# A nanobody against a plastocyanin/azurin family copper-binding protein

The target is a plastocyanin/azurin family copper-binding protein from Aliamphritea.

Target sequence: MKISLMLVVVMGLAGVNSFAQEYEIGQKNKEFTVKELTVRVGDKMTFTNQDPFFHNIYSLSESQSFDLGSYPKGNQRSVVAEKPGTLTVECAIHPNMQMTIHVEE

Starting nanobody, numbered sequentially like the target: QVQLVESGGGLVQPGRSLRLSCAASGYDLGKYYVAWYRQAPGKQRELVASIFLTPLINYADSVKGRFTISRDNGKNTVYLQMNSLKPEDTAVYYCNVPVDDYWGQGTQVTVSS

Backbone model:
């Protein structure tokens, strides 16, 4: 009955569905406060405008594309990582304002 | 000197349409993120629609399916087609180029029976 050990395979079910992280990323001085971030599918990224002018968030990356519009100081926009891959995240308003998010399974 | 001039506002009955124009001088709108904002009395200015490079077009949920943003680079003009207007669309509408914080003077839209 040593094969009953394979019922331990059930181990993979516990807690997996509840494992999601939230990340806060600032937009300050026309830069992202974090230039590179690694997350997992299902994690939430929240971008907060810390400048006295408008910012935007968009990505045209193959794995996931989005445009979250523009928003003033103190406002936030969020996106959930949907697929594994690399997201290049940019501000459409300010050239060269860019960060990379690596999304893992 | 950069100027953004909004036009096309007016008083209309609910369910009717208006087309707003934002014409620029001294600035090439075709290269930049351009937005329409609105401000109702006693409220904060809110994003209505924005356009950047295709396919980057965004709408507020309250106007999605009723409003359409577009641009004509030959006329250096951005448009907001507003269909099925409601009283809650009453506001001053502003054209904005945020990269250099350019704003127009605004055009009044009033939807009232």
């Amino acid at each position: 009955m040593k094969i009953s050990l394979m019922l331990v395979v059930v181990m993979g079910l516990a807690g997996v569905n509840s494992f999601a992280q939230e990340y806060e990323i600032g937009q300050k001085n026309k830069e992202f406060t974090v230039k590179e971030l690694t997350v997992r599918v299902g994690d939430k990224m929240t971008f907060t405008n810390q400048d006295p002018f408008f910012h935007n968030i968009y990505s045209l990356s193959e794995s996931q594309s989005f445009d979250l519009g523009s928003y003033p100081k103190g406002n936030q926009r969020s996106v959930v990582a949907e697929k594994p891959g690399t997201l290049t995240v940019e501000c459409a308003i300010h050239p060269n304002m860019q960060m990379t998010i690596h999304v893992e399974e | 000197q950069v100027q953004l001039v909004e036009s096309g506002g007016g008083l209309v009955q609910p369910g009717r349409s208006l087309r707003l124009s934002c014409a620029a001088s001294g600035y090439d709108l075709g290269k930049y993120y351009v937005a329409w904002y609105r401000q109702a009395p006693g409220k904060q200015r809110e994003l209505v629609a924005s356009i950047f490079l295709t396919p980057l077009i965004n709408y507020a949920d309250s106007v999605k399916g009723r409003f359409t943003i577009s641009r004509d680079n030959g006329k250096n003009t951005v448009y907001l087609q507003m269909n099925s207007l409601k009283p809650e669309d009453t506001a001053v509408y502003y054209c904005n180029v945020p990269v250099d914080d350019y704003w127009g003077q605004g055009t009044q839209v009033t939807v009232s029976s």

The complexes described here are computer models, and every binding outcome is a prediction drawn from them rather than a measurement.

## CDR2 and CDR3

The first design, N58H/V99D, comes out far ahead of the starting nanobody in the prediction and becomes the template. In CDR2, H58 keeps the asparagine's hydrogen bond to the backbone of target D67 and its contact with G69, while the broader ring also reaches target L68. In CDR3, D99 gives up the valine's contact with target I93, but its neighbor D100 gains a salt bridge to target K30. Either mutation could account for the gain.

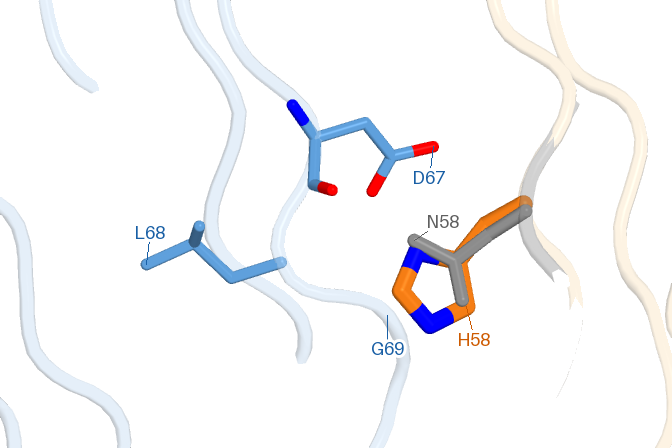
N58H beside target D67, L68 and G69, with the old side chain in gray, the new one in orange and target residues in blue. Here and below, any dashes link polar atoms that lie close in one sampled model; only those that persist from model to model count as bonds in the text.

With H58T/D99V, predicted binding is greatly reduced, and the model finds no reliable placement for the nanobody. The starting design docked with V99, so suspicion falls on threonine, which may be too short to replace histidine along target D67 to G69.

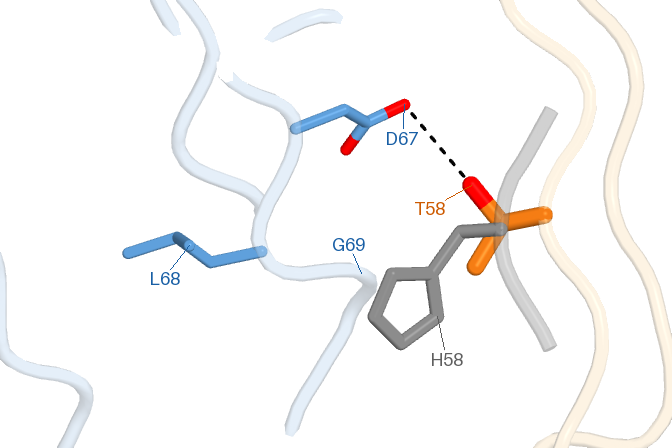
H58T beside target D67, L68 and G69.

L56R, in CDR2, also falls far behind in the prediction. The template's leucine lies against target Y58, L60 and D67, whereas the arginine design has no dependable docking. A long, charged side chain probably suits this largely hydrophobic patch poorly, despite the nearby aspartate.

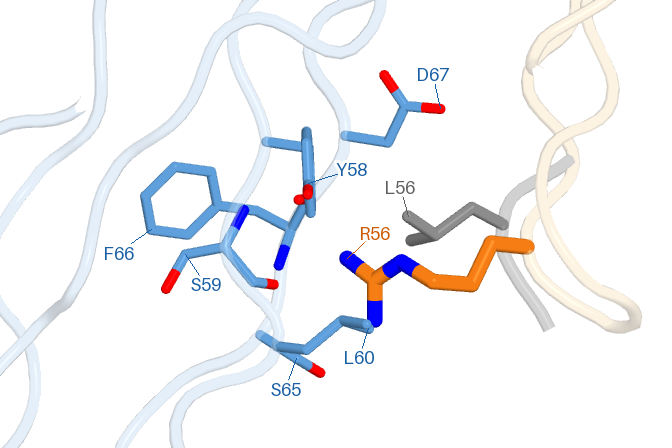
L56R laid onto the template's pose, with target Y58, S59, L60, S65, F66 and D67.

Predicted binding drops sharply for H58W/D100N, again without a trustworthy complex. Tryptophan may be too bulky for the histidine's place against the target backbone, and asparagine lacks the charge that pairs binder D100 with target K30. The two effects cannot be separated.

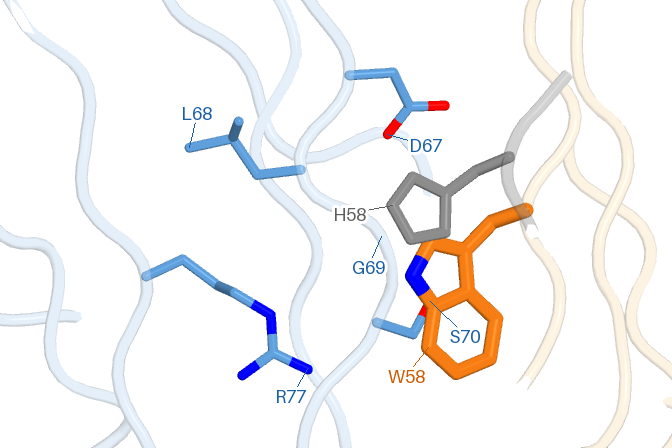
H58W with target D67, L68, G69, S70 and R77.

## CDR2 and CDR1 around target Y58

L53M comes out far behind the template in the prediction. The CDR2 leucine has no lasting contact with the target, and methionine only grazes target L60. Elsewhere, binder D100 loses a hydrogen bond to target H94. These small changes do not readily explain so large a loss.

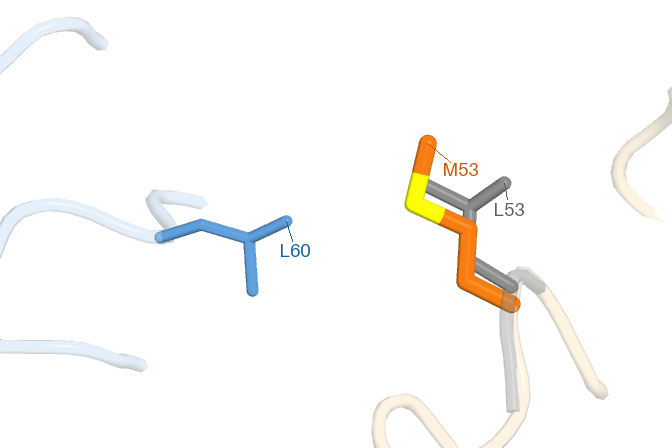
L53M near target L60.

For F52R/I57T, both in CDR2, predicted binding is much reduced. R52 retains the phenylalanine's contacts with target Y58 and A92 and adds a salt bridge to target E90, while position 57 remains marginal. However, the nanobody shifts, separating binder L56 from target Y58, binder H58 from target L68, and framework Q44 from target P72. The new ion pair apparently cannot make up for the disturbed fit.

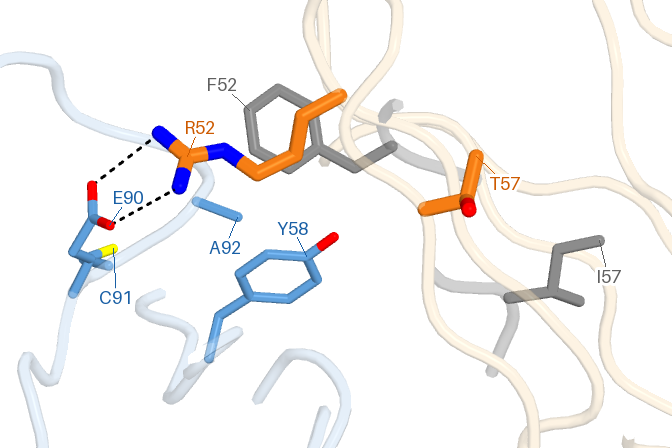
F52R/I57T with target Y58, E90, C91 and A92.

L56W leaves the design far behind in the prediction. Tryptophan keeps target L60 and D67 and extends to S65 and F66, but no longer meets target Y58. Framework Q44 and L47 lose contacts too, and the salt bridge from binder D100 breaks. The large ring seems to find its new partners at the expense of the wider interface.

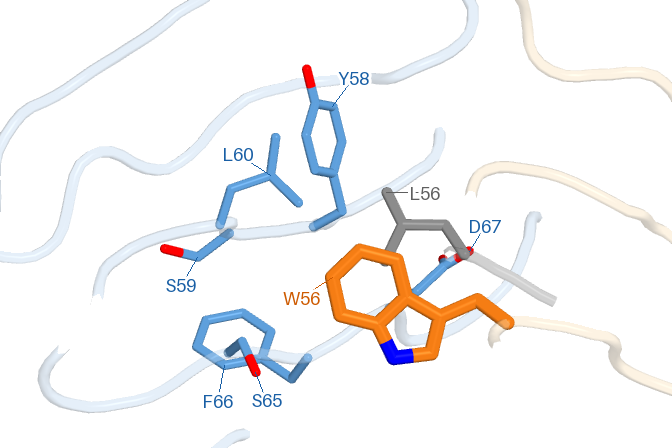
L56W with target Y58, S59, L60, S65, F66 and D67.

Y33W/F52L greatly reduces predicted binding and leaves the docking uncertain. In the template, Y33 of CDR1 hydrogen-bonds to target S70 and rests against A92 and I93, while binder F52 covers target Y58 and A92. Losing the hydroxyl of one or the aromatic face of the other could undermine this cluster.

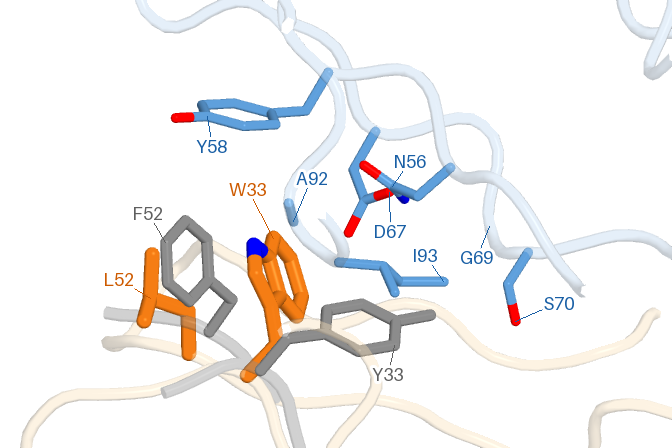
Y33W/F52L superimposed on the template's pose, with target N56, Y58, D67, G69, S70, A92 and I93.

## CDR3 beside target K30 and H94

With P98I/D100E, predicted binding is essentially unchanged, so the template stays. Isoleucine does not maintain the proline's contact with target I93. Glutamate keeps the salt bridge to target K30 and the contact with F53, though not the hydrogen bond to H94, and framework R45 now meets target F54. Preserving the negative charge may be why the pair is tolerated.

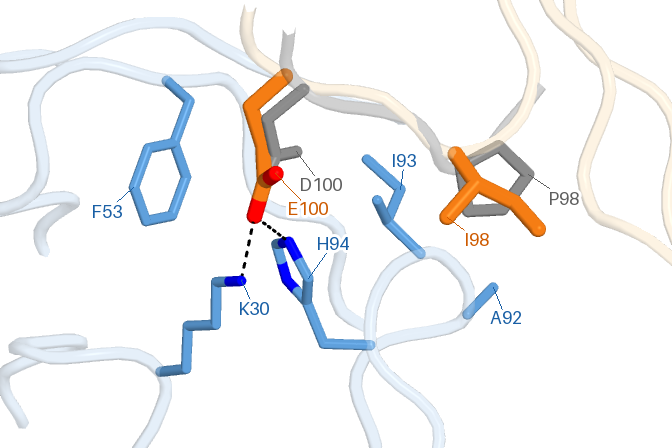
P98I/D100E with target K30, F53, A92, I93 and H94.

P98G comes out ahead in the prediction and is carried forward. Glycine only brushes target I93, but the neighboring acids exchange roles. Binder D100 releases target K30, F53 and H94, while D99 forms a salt bridge with K30 and both hydrogen-bonds to and lies against H94. Glycine's backbone freedom plausibly lets the loop present D99 to these partners.

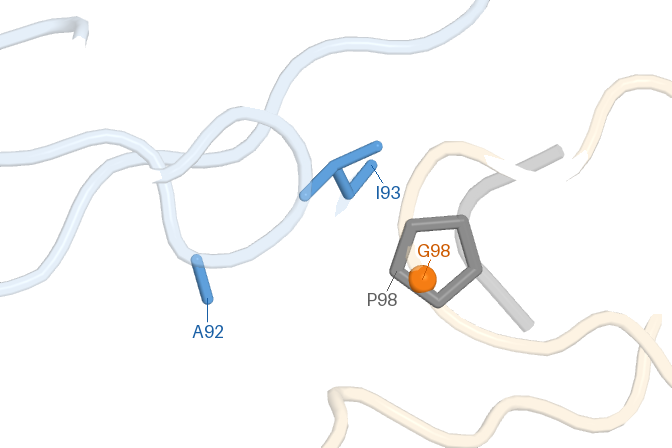
P98G near target A92 and I93.

Against this new template, L56N/D99T shows greatly reduced predicted binding. Binder N56 touches target D67 but abandons the leucine's hydrophobic partners, Y58 and L60. T99 loses target K30 and H94 and merely skims I93. Two separate anchors go at once, and either loss could be decisive.

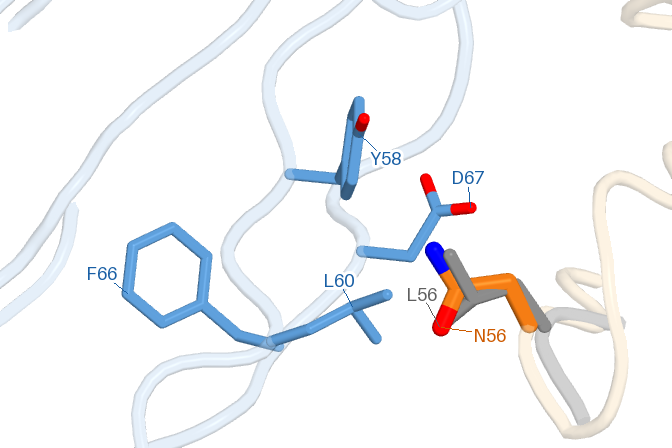
L56N with target Y58, L60, F66 and D67.

## CDR1 and the flanks of CDR2

Y33I falls far behind in the prediction, with no convincing placement on the target. Isoleucine can neither hydrogen-bond to target S70 nor offer a flat ring to A92 and I93. This single mutation suggests that hydrophobicity alone is not enough at position 33.

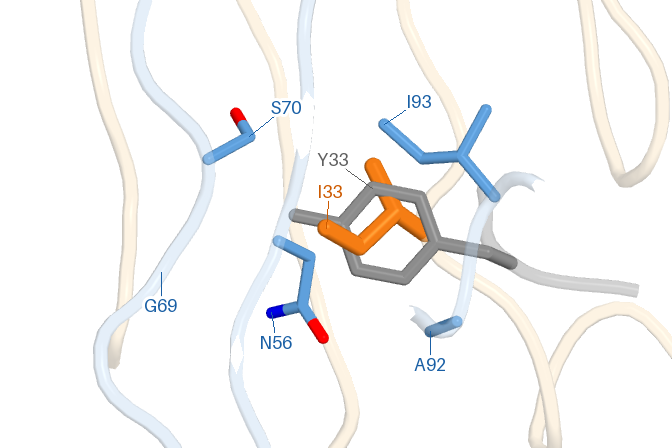
Y33I with target N56, G69, S70, A92 and I93.

Predicted binding is also much reduced by S50G. The CDR2 serine makes only a glancing contact with target D67, and glycine makes no steady one. Binder D99 also loses its hydrogen bond to target H94. Direct contacts explain little here, though the serine may help hold CDR2 in shape.

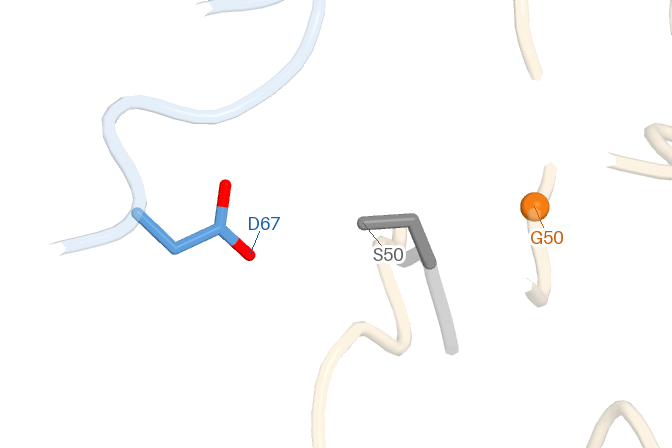
S50G near target D67.

D28T/L53K improves predicted binding and becomes the template. Position 28, in CDR1, has no steady contact before or after. K53 reaches target Y58, which the leucine did not, and binder L56 regains contact with target D67. Lysine's long stem may lie along the ring while its charge stays in water. The pair also makes the binder more positive, and neither mutation is tested alone.

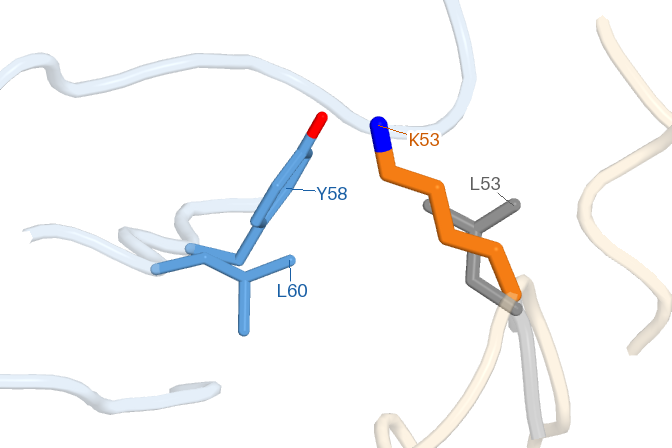
L53K with target Y58 and L60.

## The loops at either side of the interface

S50P/G98I comes out far behind in the prediction. P50 loses the faint contact with target D67, and I98 only grazes target I93, H94 and P95. Binder T54 gains a hydrogen bond to target D67, but both K53 and L56 leave target Y58, and framework L47 leaves target S70. Proline may distort CDR2, although the isoleucine could share the blame.

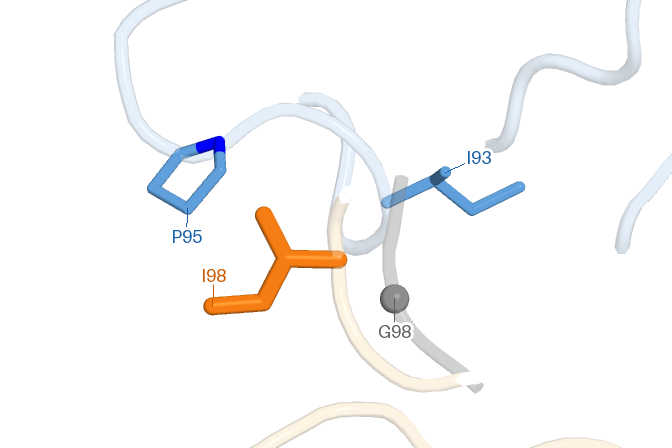
G98I near target I93 and P95.

With L56I/H58N, predicted binding falls steeply, although most contacts survive. I56 meets the same three target residues as leucine, and binder N58 keeps the hydrogen bond to the backbone of target D67. What disappears is the contact of position 58 with target L68 and that of K53 with target Y58. Exact side-chain shape appears to matter at one or both mutated positions.

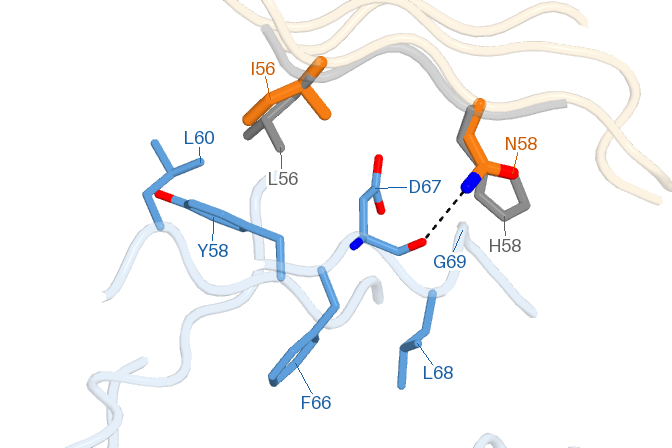
L56I/H58N with target Y58, L60, F66, D67, L68 and G69.

G98P greatly reduces predicted binding. Proline restores a firm contact with target I93, but binder D99 loses its salt bridge to target K30 and all its interactions with H94. This reversal supports the inference that the template benefits more from a well-placed D99 than from packing at position 98.

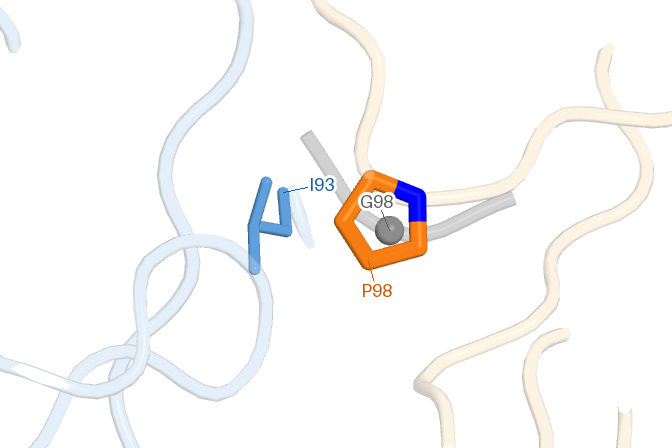
G98P beside target I93.

## The whole interface

The best design carries D28T/L53K/N58H/P98G/V99D. It comes out far ahead of the starting nanobody in the prediction, and its interface is modeled with confidence.

Final sequence: QVQLVESGGGLVQPGRSLRLSCAASGYTLGKYYVAWYRQAPGKQRELVASIFKTPLIHYADSVKGRFTISRDNGKNTVYLQMNSLKPEDTAVYYCNVGDDDYWGQGTQVTVSS

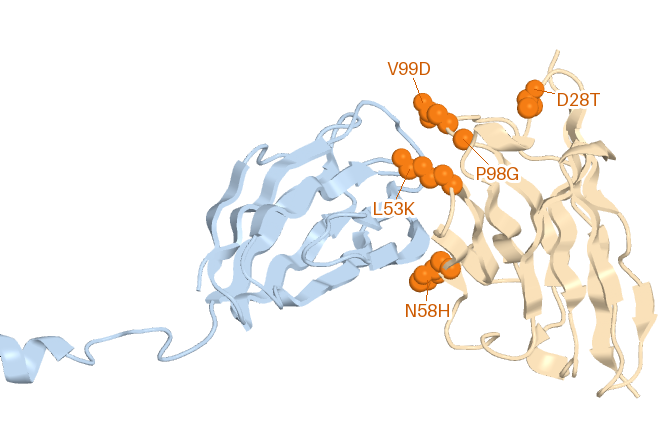
The final complex, with the target in pale blue, the binder in pale orange and side chains that differ from the start as orange spheres.

The predictions favor aromatic residues at the center of the binder: Y33 to hydrogen-bond with target S70 and cover A92 and I93, and F52 against target Y58 and A92. The target's Y58 and L60 patch suits a leucine at binder position 56, flanked by K53 and P55. Histidine is preferred at binder position 58, where it bonds to the backbone of target D67 and reaches L68.

Target K30 and H94 call for an acidic side chain in CDR3, best supplied here by D99 following a flexible G98. The framework completes the surface, with Y37 and W103 against target F54, Y37 also hydrogen-bonding to target S70, Q44 against target P72, and L47 against target G69 and S70.

The predictions disfavor arginine or tryptophan at binder position 56, isoleucine at 33, methionine at 53, replacement of S50, and a return to proline at 98. New contacts that come at the cost of the existing fit around target Y58 are also best avoided.